# Side-chain substitutions in a minibinder for a Clostridium ERCC4-type nuclease

Our target was an ERCC4-type nuclease from Clostridium, possibly a single domain of it: MRYKFTDKEMKKILDNMTVVVDSREQNNQHILDFFNKKKIPYKTVKNDFGDYTAMIPKDTIGQFTTDIYFDRDIAIERKNSIDEIAGNLKEDAARLKKELAHMNKYDIKYFFFVEDKDFHENLRNGNYRSQYDPFTLMQRIKKGIEAEYNTVIVPVDKKCMGSEIYYTLQAYVYNLFKHKGFILESEVDEVE

Our starting point was this 64-residue minibinder: EVVQYTFVKILSSSPARRKGRPAYRYEALLRTENGEQIEVVVPFPADSADDAAVKKFLNGARLE

Structure prediction before any mutation:
């Protein structure tokens, strides 16, 4: 059974969709400036997973009697460079793998947004500060992040980061409520 | 096909989890304007679960 919403209800849901920003996110003023300029609501909380997700405030439509968070459904992690990814793979590998394993366990749609519009060229040519061999680093990313954990790496121009974050989250929420329907039964694990 | 239902009653509730978070699994009875009845299962977050909230969510629900 799927809960279906009218076009009028969908408009209210999407207009009130609030970006949830992790409280530990730093150097993101260009993202918040975009949200402020476009009058996109956002709030800052400590997220369990990722830097950005979404929520729908209670009372957005009359049936929503509680806040609806998508932090267990979709998450976006922001990386500022190839060097940050390389550092994660060298110095924080166990923490990164544990986080990605939890994302997979809960079937969370997880993205790495990388602030490097030329990401693939820079990766291939070693255009970064880290001493990570370009072919080896590429293999660690392809095998150890994308394939192993079903994670999508998205190169993004820094000036477009706020737009890419917002519209990725909005499209997910749109598809969930418009096409998949809010599924009543399939995501419930019973306690014995 | 999308059908509109009215809330009849809660049949049961039990502890559950949704994607690793505490929840309650509610079973509820709904009906159409013609009197045809169905049972649905809805998860509610444990910290916001109560019978009135479940009723408000389900009354007038459009289900496929």
């Amino acid at each position: 059974m799927r809960y279906k919403f009218t076009d009028k209800e969908m408009k209210k849901i999407l207009d009130n969709m609030t970006v949830v920003v992790d409280s530990r996110e730093q150097n993101n003023q260009h993202i918040l400036d975009f949200f402020n300029k476009k009058k996109i609501p956002y709030k800052t909380v400590k997220n369990d997973f990722g830097d950005y997700t979404a929520m729908i405030p209670k009372d957005t439509i009359g049936q929503f009697t509680t806040d609806i968070y998508f932090d267990r459904d979709i998450a976006i992690e922001r990386k500022n460079s190839i060097d940050e990814i390389a550092g994660n793979l060298k110095e924080d590998a166990a923490r990164l793998k544990k986080e990605l394993a939890h994302m997979n366990k809960y079937d969370i749609k997880y993205f790495f947004f990388v602030e490097d519009k030329d990401f693939h060229e820079n990766l291939r040519n070693g255009n970064y500060r880290s001493q990570y061999d370009p072919f080896t680093l590429m293999q660690r990313i392809k095998k150890g992040i994308e394939a192993e954990y079903n994670t999508v790496i998205v190169p993004v121009d820094k000036k477009c980061m706020g737009s890419e974050i917002y519209y990725t989250l909005q499209a997910y929420v749109y598809n969930l409520f418009k096409h998949k329907g809010f599924i009543l039964e399939s995501e419930v694990d019973e306690v014995e | 096909e999308v059908v509109q239902y009215t809330f009849v009653k809660i049949l049961s509730s039990s502890p559950a989890r949704r994607k690793g978070r505490p929840a309650y699994r509610y079973e509820a009875l709904l009906r159409t304007e013609n009197g045809e009845q169905i049972e649905v299962v809805v998860p509610f977050p444990a910290d916001s679960a109560d019978d009135a909230a479940v009723k408000k969510f389900l009354n007038g629900a459009r289900l496929e």

Every structure and every change in binding here came from prediction, not measurement.

## K19R and R62A

The K19R/R62A variant's predicted affinity fell far below that of the starting design. In the binder, Arg19 kept the salt bridge to target Asp73 but lost lysine's packing against target Tyr106, while Ala62 gave up contact with target Thr6. Either loss could have mattered, and neither substitution was kept.

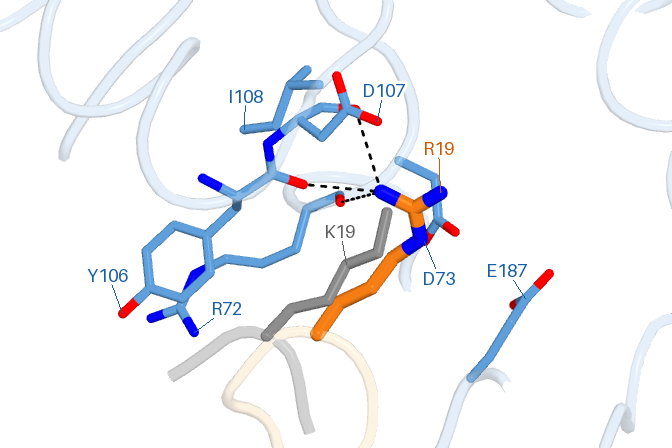
K19R near target Arg72, Asp73, Tyr106 and Asp107, with the old side chain gray, the new one orange and target residues blue. Dashes in these pictures mark polar contacts in a single prediction; a bond that most other predictions lack is treated as absent in the text.

## R62Y and L63Q

Following R62Y and L63Q, the modelled complex bound less well than the starting design, which stayed in place. The binder's last strand lost backbone hydrogen bonds to target Arg2 and Lys4, along with leucine's packing against target Met1 and Tyr3. The binder also shifted, suggesting that this strand helped position it.

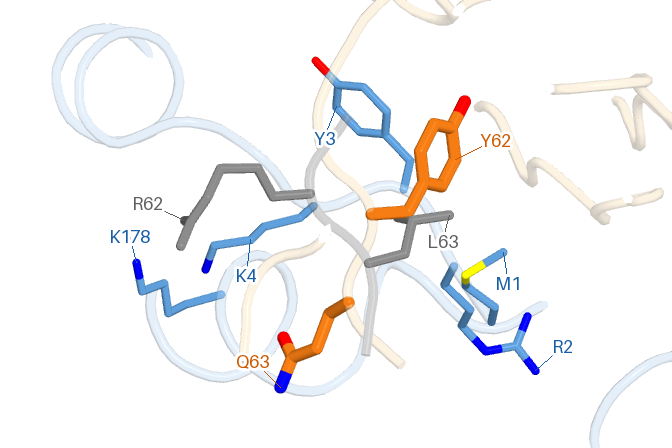
R62Y and L63Q near target Met1 through Lys4, with the old binder laid onto the new pose.

## E64K

In the starting binder, E64K reduced predicted binding and was dropped. Binder Glu64 had rested against target Lys4 and formed a salt bridge with it. Lysine kept only the backbone bond to target Arg2, and its positive charge probably suited these basic neighbors poorly.

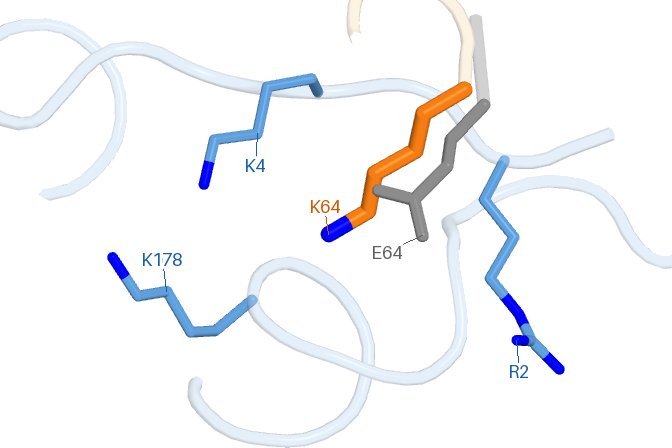
E64K beside target Arg2, Lys4 and Lys178.

## R17V and E64Y

The R17V/E64Y variant's computed affinity increased over the start, making it the best design so far. Binder Val17 preserved the backbone bond to target Asp189, though contact with target Val191 went. Binder Tyr64 traded the salt bridge for broader packing across target Arg2, Tyr3 and Lys4, and a hydrogen bond to the backbone of target His179. The ring offered a plausible explanation, but the substitutions came together, and both were carried forward.

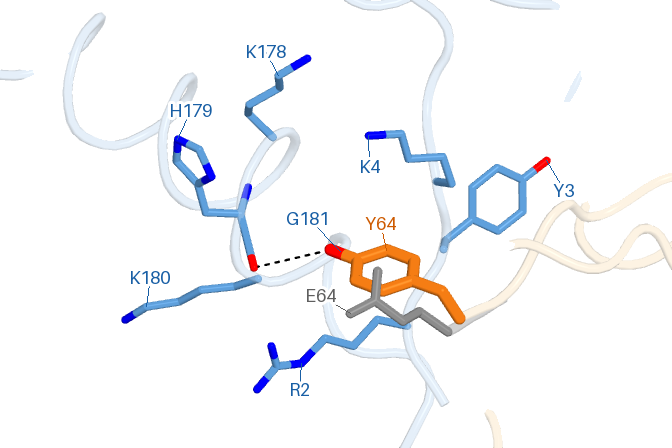
E64Y among target Arg2, Tyr3, Lys4 and His179.

## Y5F

After Y5F, predicted binding was much poorer than in the best design so far, so tyrosine stayed. Either ring lay against target Met1. Some contacts moved elsewhere, but they did not clearly explain why removing a hydroxyl cost so much.

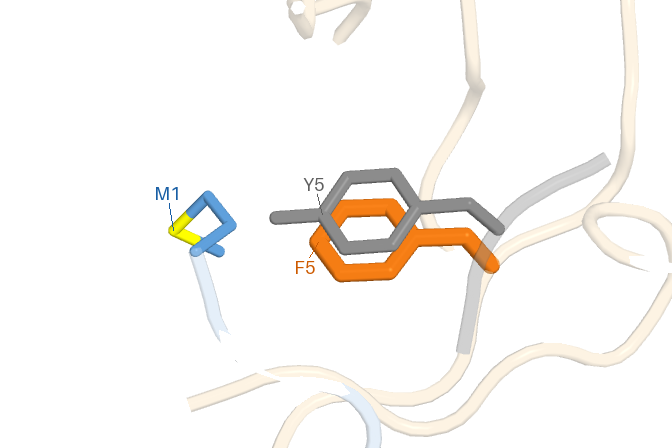
Y5F next to target Met1.

## K19S

K19S sharply reduced modelled binding and was discarded. Binder Lys19 had packed against target Arg72 and Tyr106 and paired with target Asp73. Serine only grazed this patch, presumably for lack of reach, and neighboring binder Arg18 lost its own bridge to that aspartate.

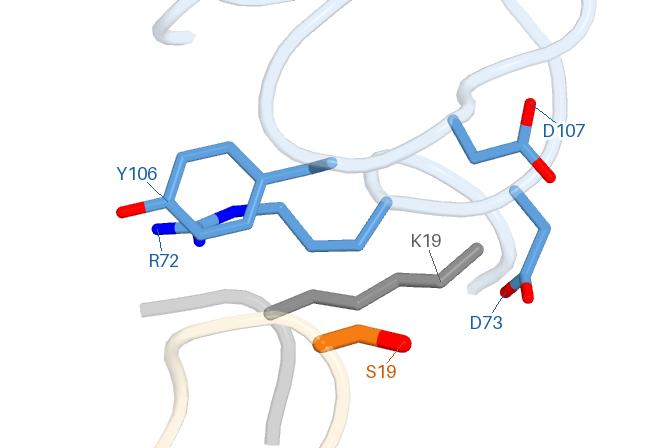
K19S beside target Arg72, Asp73 and Tyr106.

## P15V

The P15V variant's predicted affinity decreased, so proline remained. Binder Pro15 had sat against target Val191, which valine hardly reached. Proline's ring restricts the backbone and may have held this stretch in a suitable shape.

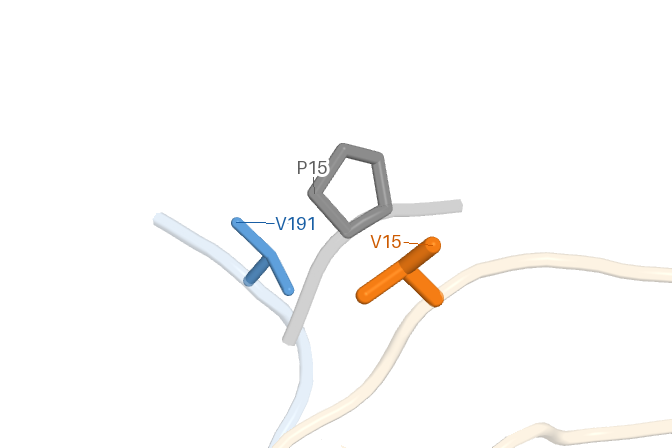
P15V next to target Val191.

## G20W and L58I

Following G20W and L58I, computed binding was severely impaired, and the pair was dropped. Binder Gly20 had only brushed target Arg72 and Tyr106, and binder Leu58 had made no consistent contact. The variant could not be placed reliably, so there were no new contacts to interpret. Perhaps the loop needed glycine's flexibility or small size.

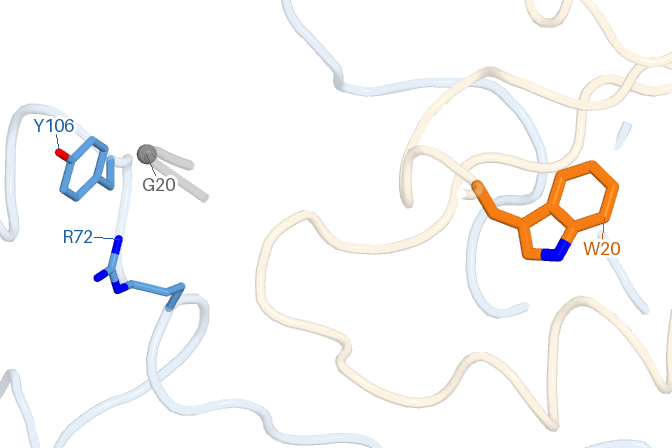
G20W near target Arg72 and Tyr106, with the variant laid onto the earlier design's pose.

## R18P

In this binder, R18P greatly weakened predicted binding and was set aside. Proline erased the salt bridges from binder Arg18 to target Asp73 and Glu187. Next door, binder Val17 lost its backbone bond to target Asp189, so the cost probably involved both charge and strand geometry.

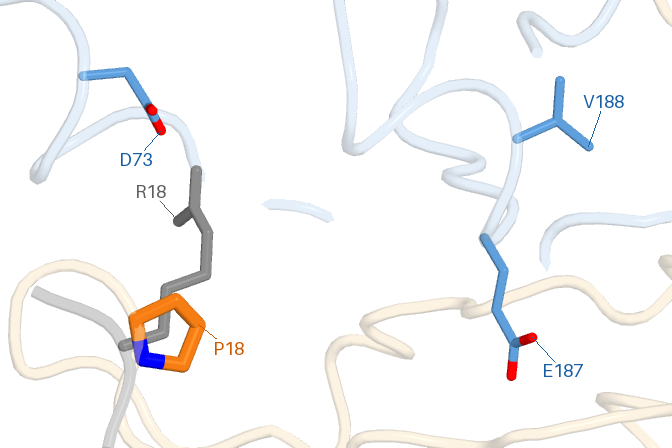
R18P near target Asp73, Glu187 and Val188.

## K56N

The K56N variant's modelled affinity increased, and it became the best design so far. On the binder's helix, Lys56 had simply leaned on target Thr65. Asparagine kept that contact and added hydrogen bonds to the backbone of target Gly62 and Gln63, its short amide apparently suiting this loop.

Farther away, binder Ser14 gained a hydrogen bond to target Glu190, and binder Arg25 a salt bridge to target Glu185. Binder Lys19 lost its bridge to target Asp73, suggesting that this pairing was dispensable.

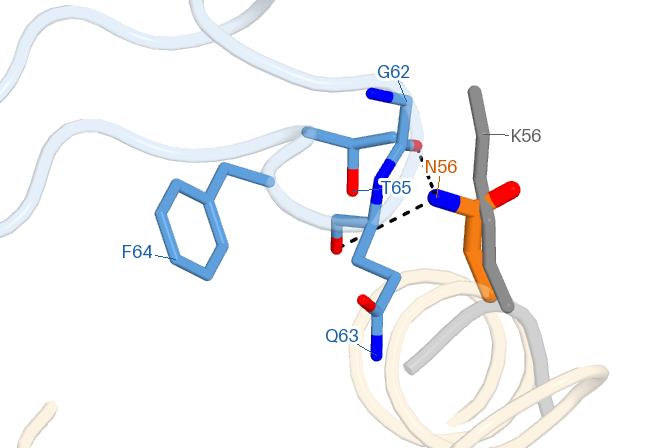
K56N beside target Gly62, Gln63 and Thr65.

## R21L and Y64F

With R21L and Y64F, predicted binding fell far below the new best design so far, and neither was kept. Binder Leu21 still touched target Arg72 but could not replace arginine's salt bridges to target Asp48 and Asp71. Binder Phe64 preserved tyrosine's packing. That made the lost charge the likelier cause, although this step did not isolate it.

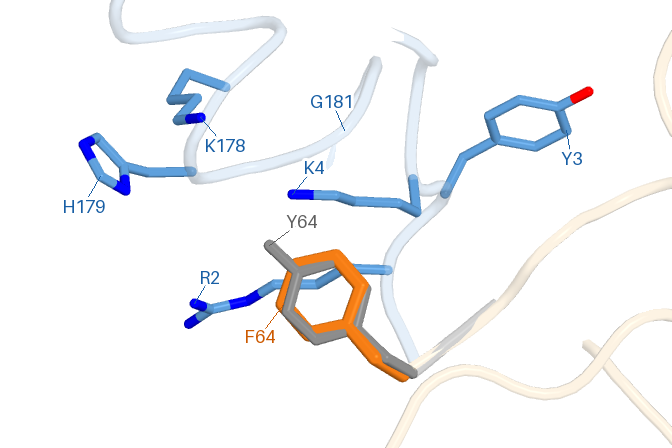
Y64F among target Arg2, Tyr3, Lys4 and His179.

## R21H and Y64D

Together, R21H and Y64D strongly reduced computed binding and were discarded. Binder His21 hydrogen-bonded to target Arg72, but the bridges to the target's aspartates disappeared. Binder Asp64 paired with target Lys4 while surrendering the packing against target Arg2 and Tyr3. The new polar contacts apparently could not compensate.

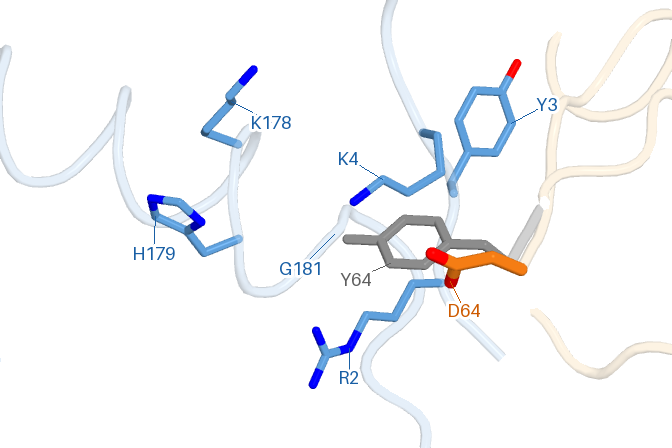
Y64D beside target Arg2, Tyr3 and Lys4.

## V2W and R18Y

The V2W/R18Y variant's predicted affinity dropped steeply, and it went no further. Binder Trp2 touched target Lys4, as valine had. Binder Tyr18 replaced the salt bridges to target Asp73 and Glu187 with hydrogen bonds. Those acids probably preferred a positive partner, though the bulky tryptophan may also have contributed.

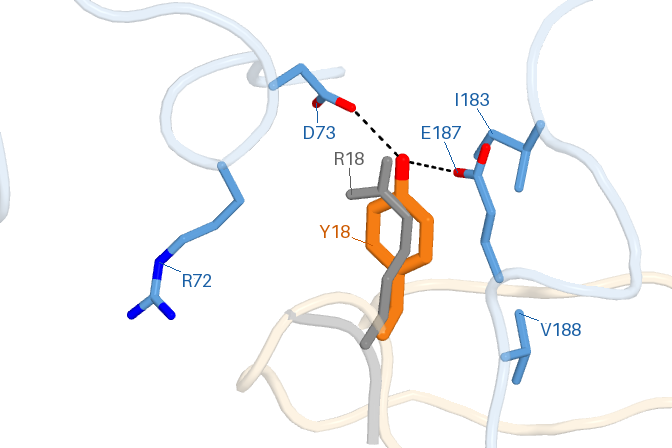
R18Y near target Asp73, Glu187 and Val188.

## P43W

Following P43W, the modelled complex bound far less well, so proline was retained. Binder Pro43 had nestled among target Ile183, Leu184, Glu185 and Val188, whereas tryptophan contacted only the glutamate. The binder shifted and lost backbone bonds to target Asp189 and Val191, as though the large ring had pried it away.

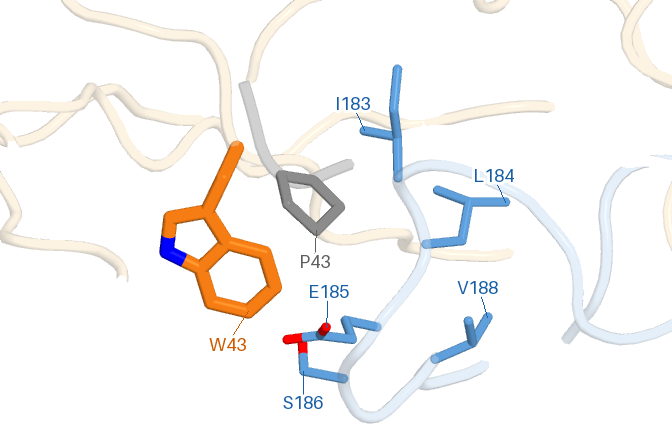
P43W among target Ile183, Leu184, Glu185 and Val188.

## R21Y and Y64D

In this step, R21Y and Y64D cut predicted binding heavily, and both were dropped. Like leucine and histidine before it, binder Tyr21 touched target Arg72 without bridging to target Asp48 or Asp71. Binder Asp64 again paired with target Lys4 and lost contact with target Tyr3. Because binder position 21 never changed alone, arginine's importance remained an inference.

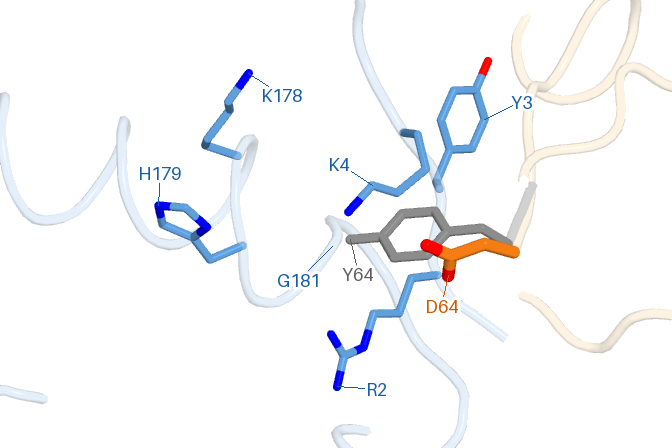
Y64D near target Arg2, Tyr3, Lys4 and His179.

## A53G

The A53G variant's computed affinity decreased greatly, so alanine stayed. Both residues only skimmed the target around its Thr65, and direct contacts explained little. Glycine may have loosened the binder's helix, where Phe57 lost contact with target Phe64.

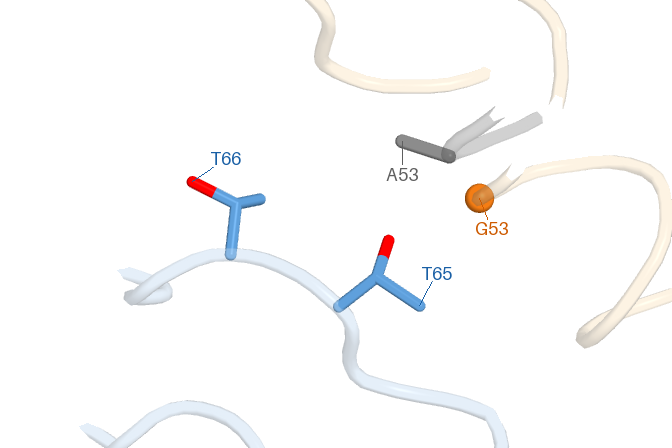
A53G beside target Thr65 and Thr66.

## V17R and F57I

After V17R and F57I, the complex showed impaired predicted binding, and neither was adopted. Restoring binder Arg17 left the backbone bond to target Asp189 intact. Binder Phe57 had packed among target Tyr3, Phe64 and Phe182, while isoleucine reached only target Ile183. Leaving that aromatic cluster seemed costly, although the reversion could have shared the blame.

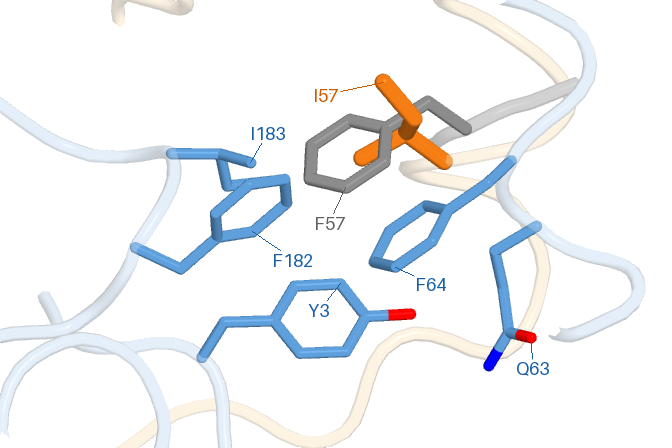
F57I among target Tyr3, Phe64, Phe182 and Ile183.

## A53E and L58Y

In this binder, A53E and L58Y greatly reduced modelled binding and were not kept. Binder Glu53 gained a hydrogen bond to target Thr65, and binder Tyr58 lay against target Tyr3, as leucine had in the best design so far. However, binder Asn56 lost its packing against that threonine, and binder Arg62 its salt bridge to target Glu9. The larger side chains may have disturbed the helix's fit.

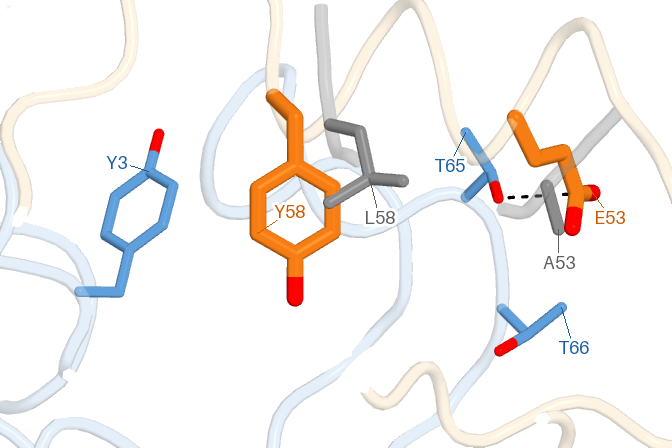
A53E and L58Y near target Tyr3, Thr65 and Thr66.

## R17V, K56N and E64Y together

The overall best design carried R17V, K56N and E64Y. It was predicted to bind far better than the start, with a confidently modelled interface.

Its sequence was: EVVQYTFVKILSSSPAVRKGRPAYRYEALLRTENGEQIEVVVPFPADSADDAAVKNFLNGARLY

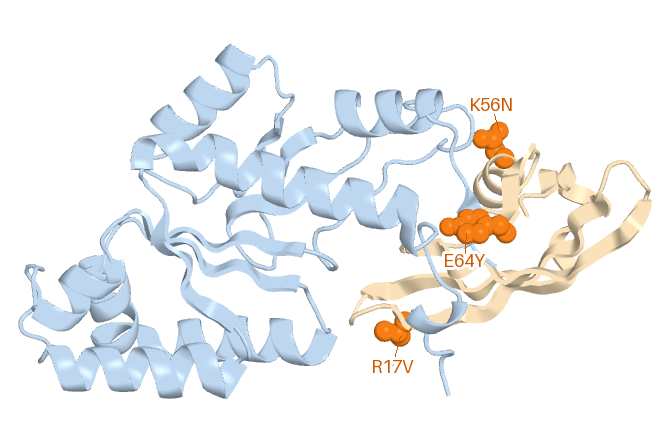
The whole final complex, with the target pale blue, the binder pale orange and the side chains from R17V, K56N and E64Y as orange spheres.

So what did this target want? The predictions favored backbone pairing with both ends of its chain: binder positions 62 and 64 with target Lys4 and Arg2, and binder positions 15 and 17 with target Val191 and Asp189. On the binder, that went with proline at 15, leucine at 63, and the combination of valine at 17 and tyrosine at 64.

They also favored long, positive side chains, with binder Arg18 and probably Arg21 facing the target's acids, and binder Lys19 lying against target Arg72 and Tyr106. On the binder's helix, they favored a short amide at 56 for the target's loop backbone, and probably an aromatic ring at 57 for target Tyr3, Phe64 and Phe182.

The changes to avoid in the binder, by these predictions, were bulk at 43, proline at 18, serine at 19, glycine at 53, lysine at 64 and loss of the hydroxyl at 5. A new hydrogen bond seldom appeared to pay when existing packing or salt bridges were lost along the way.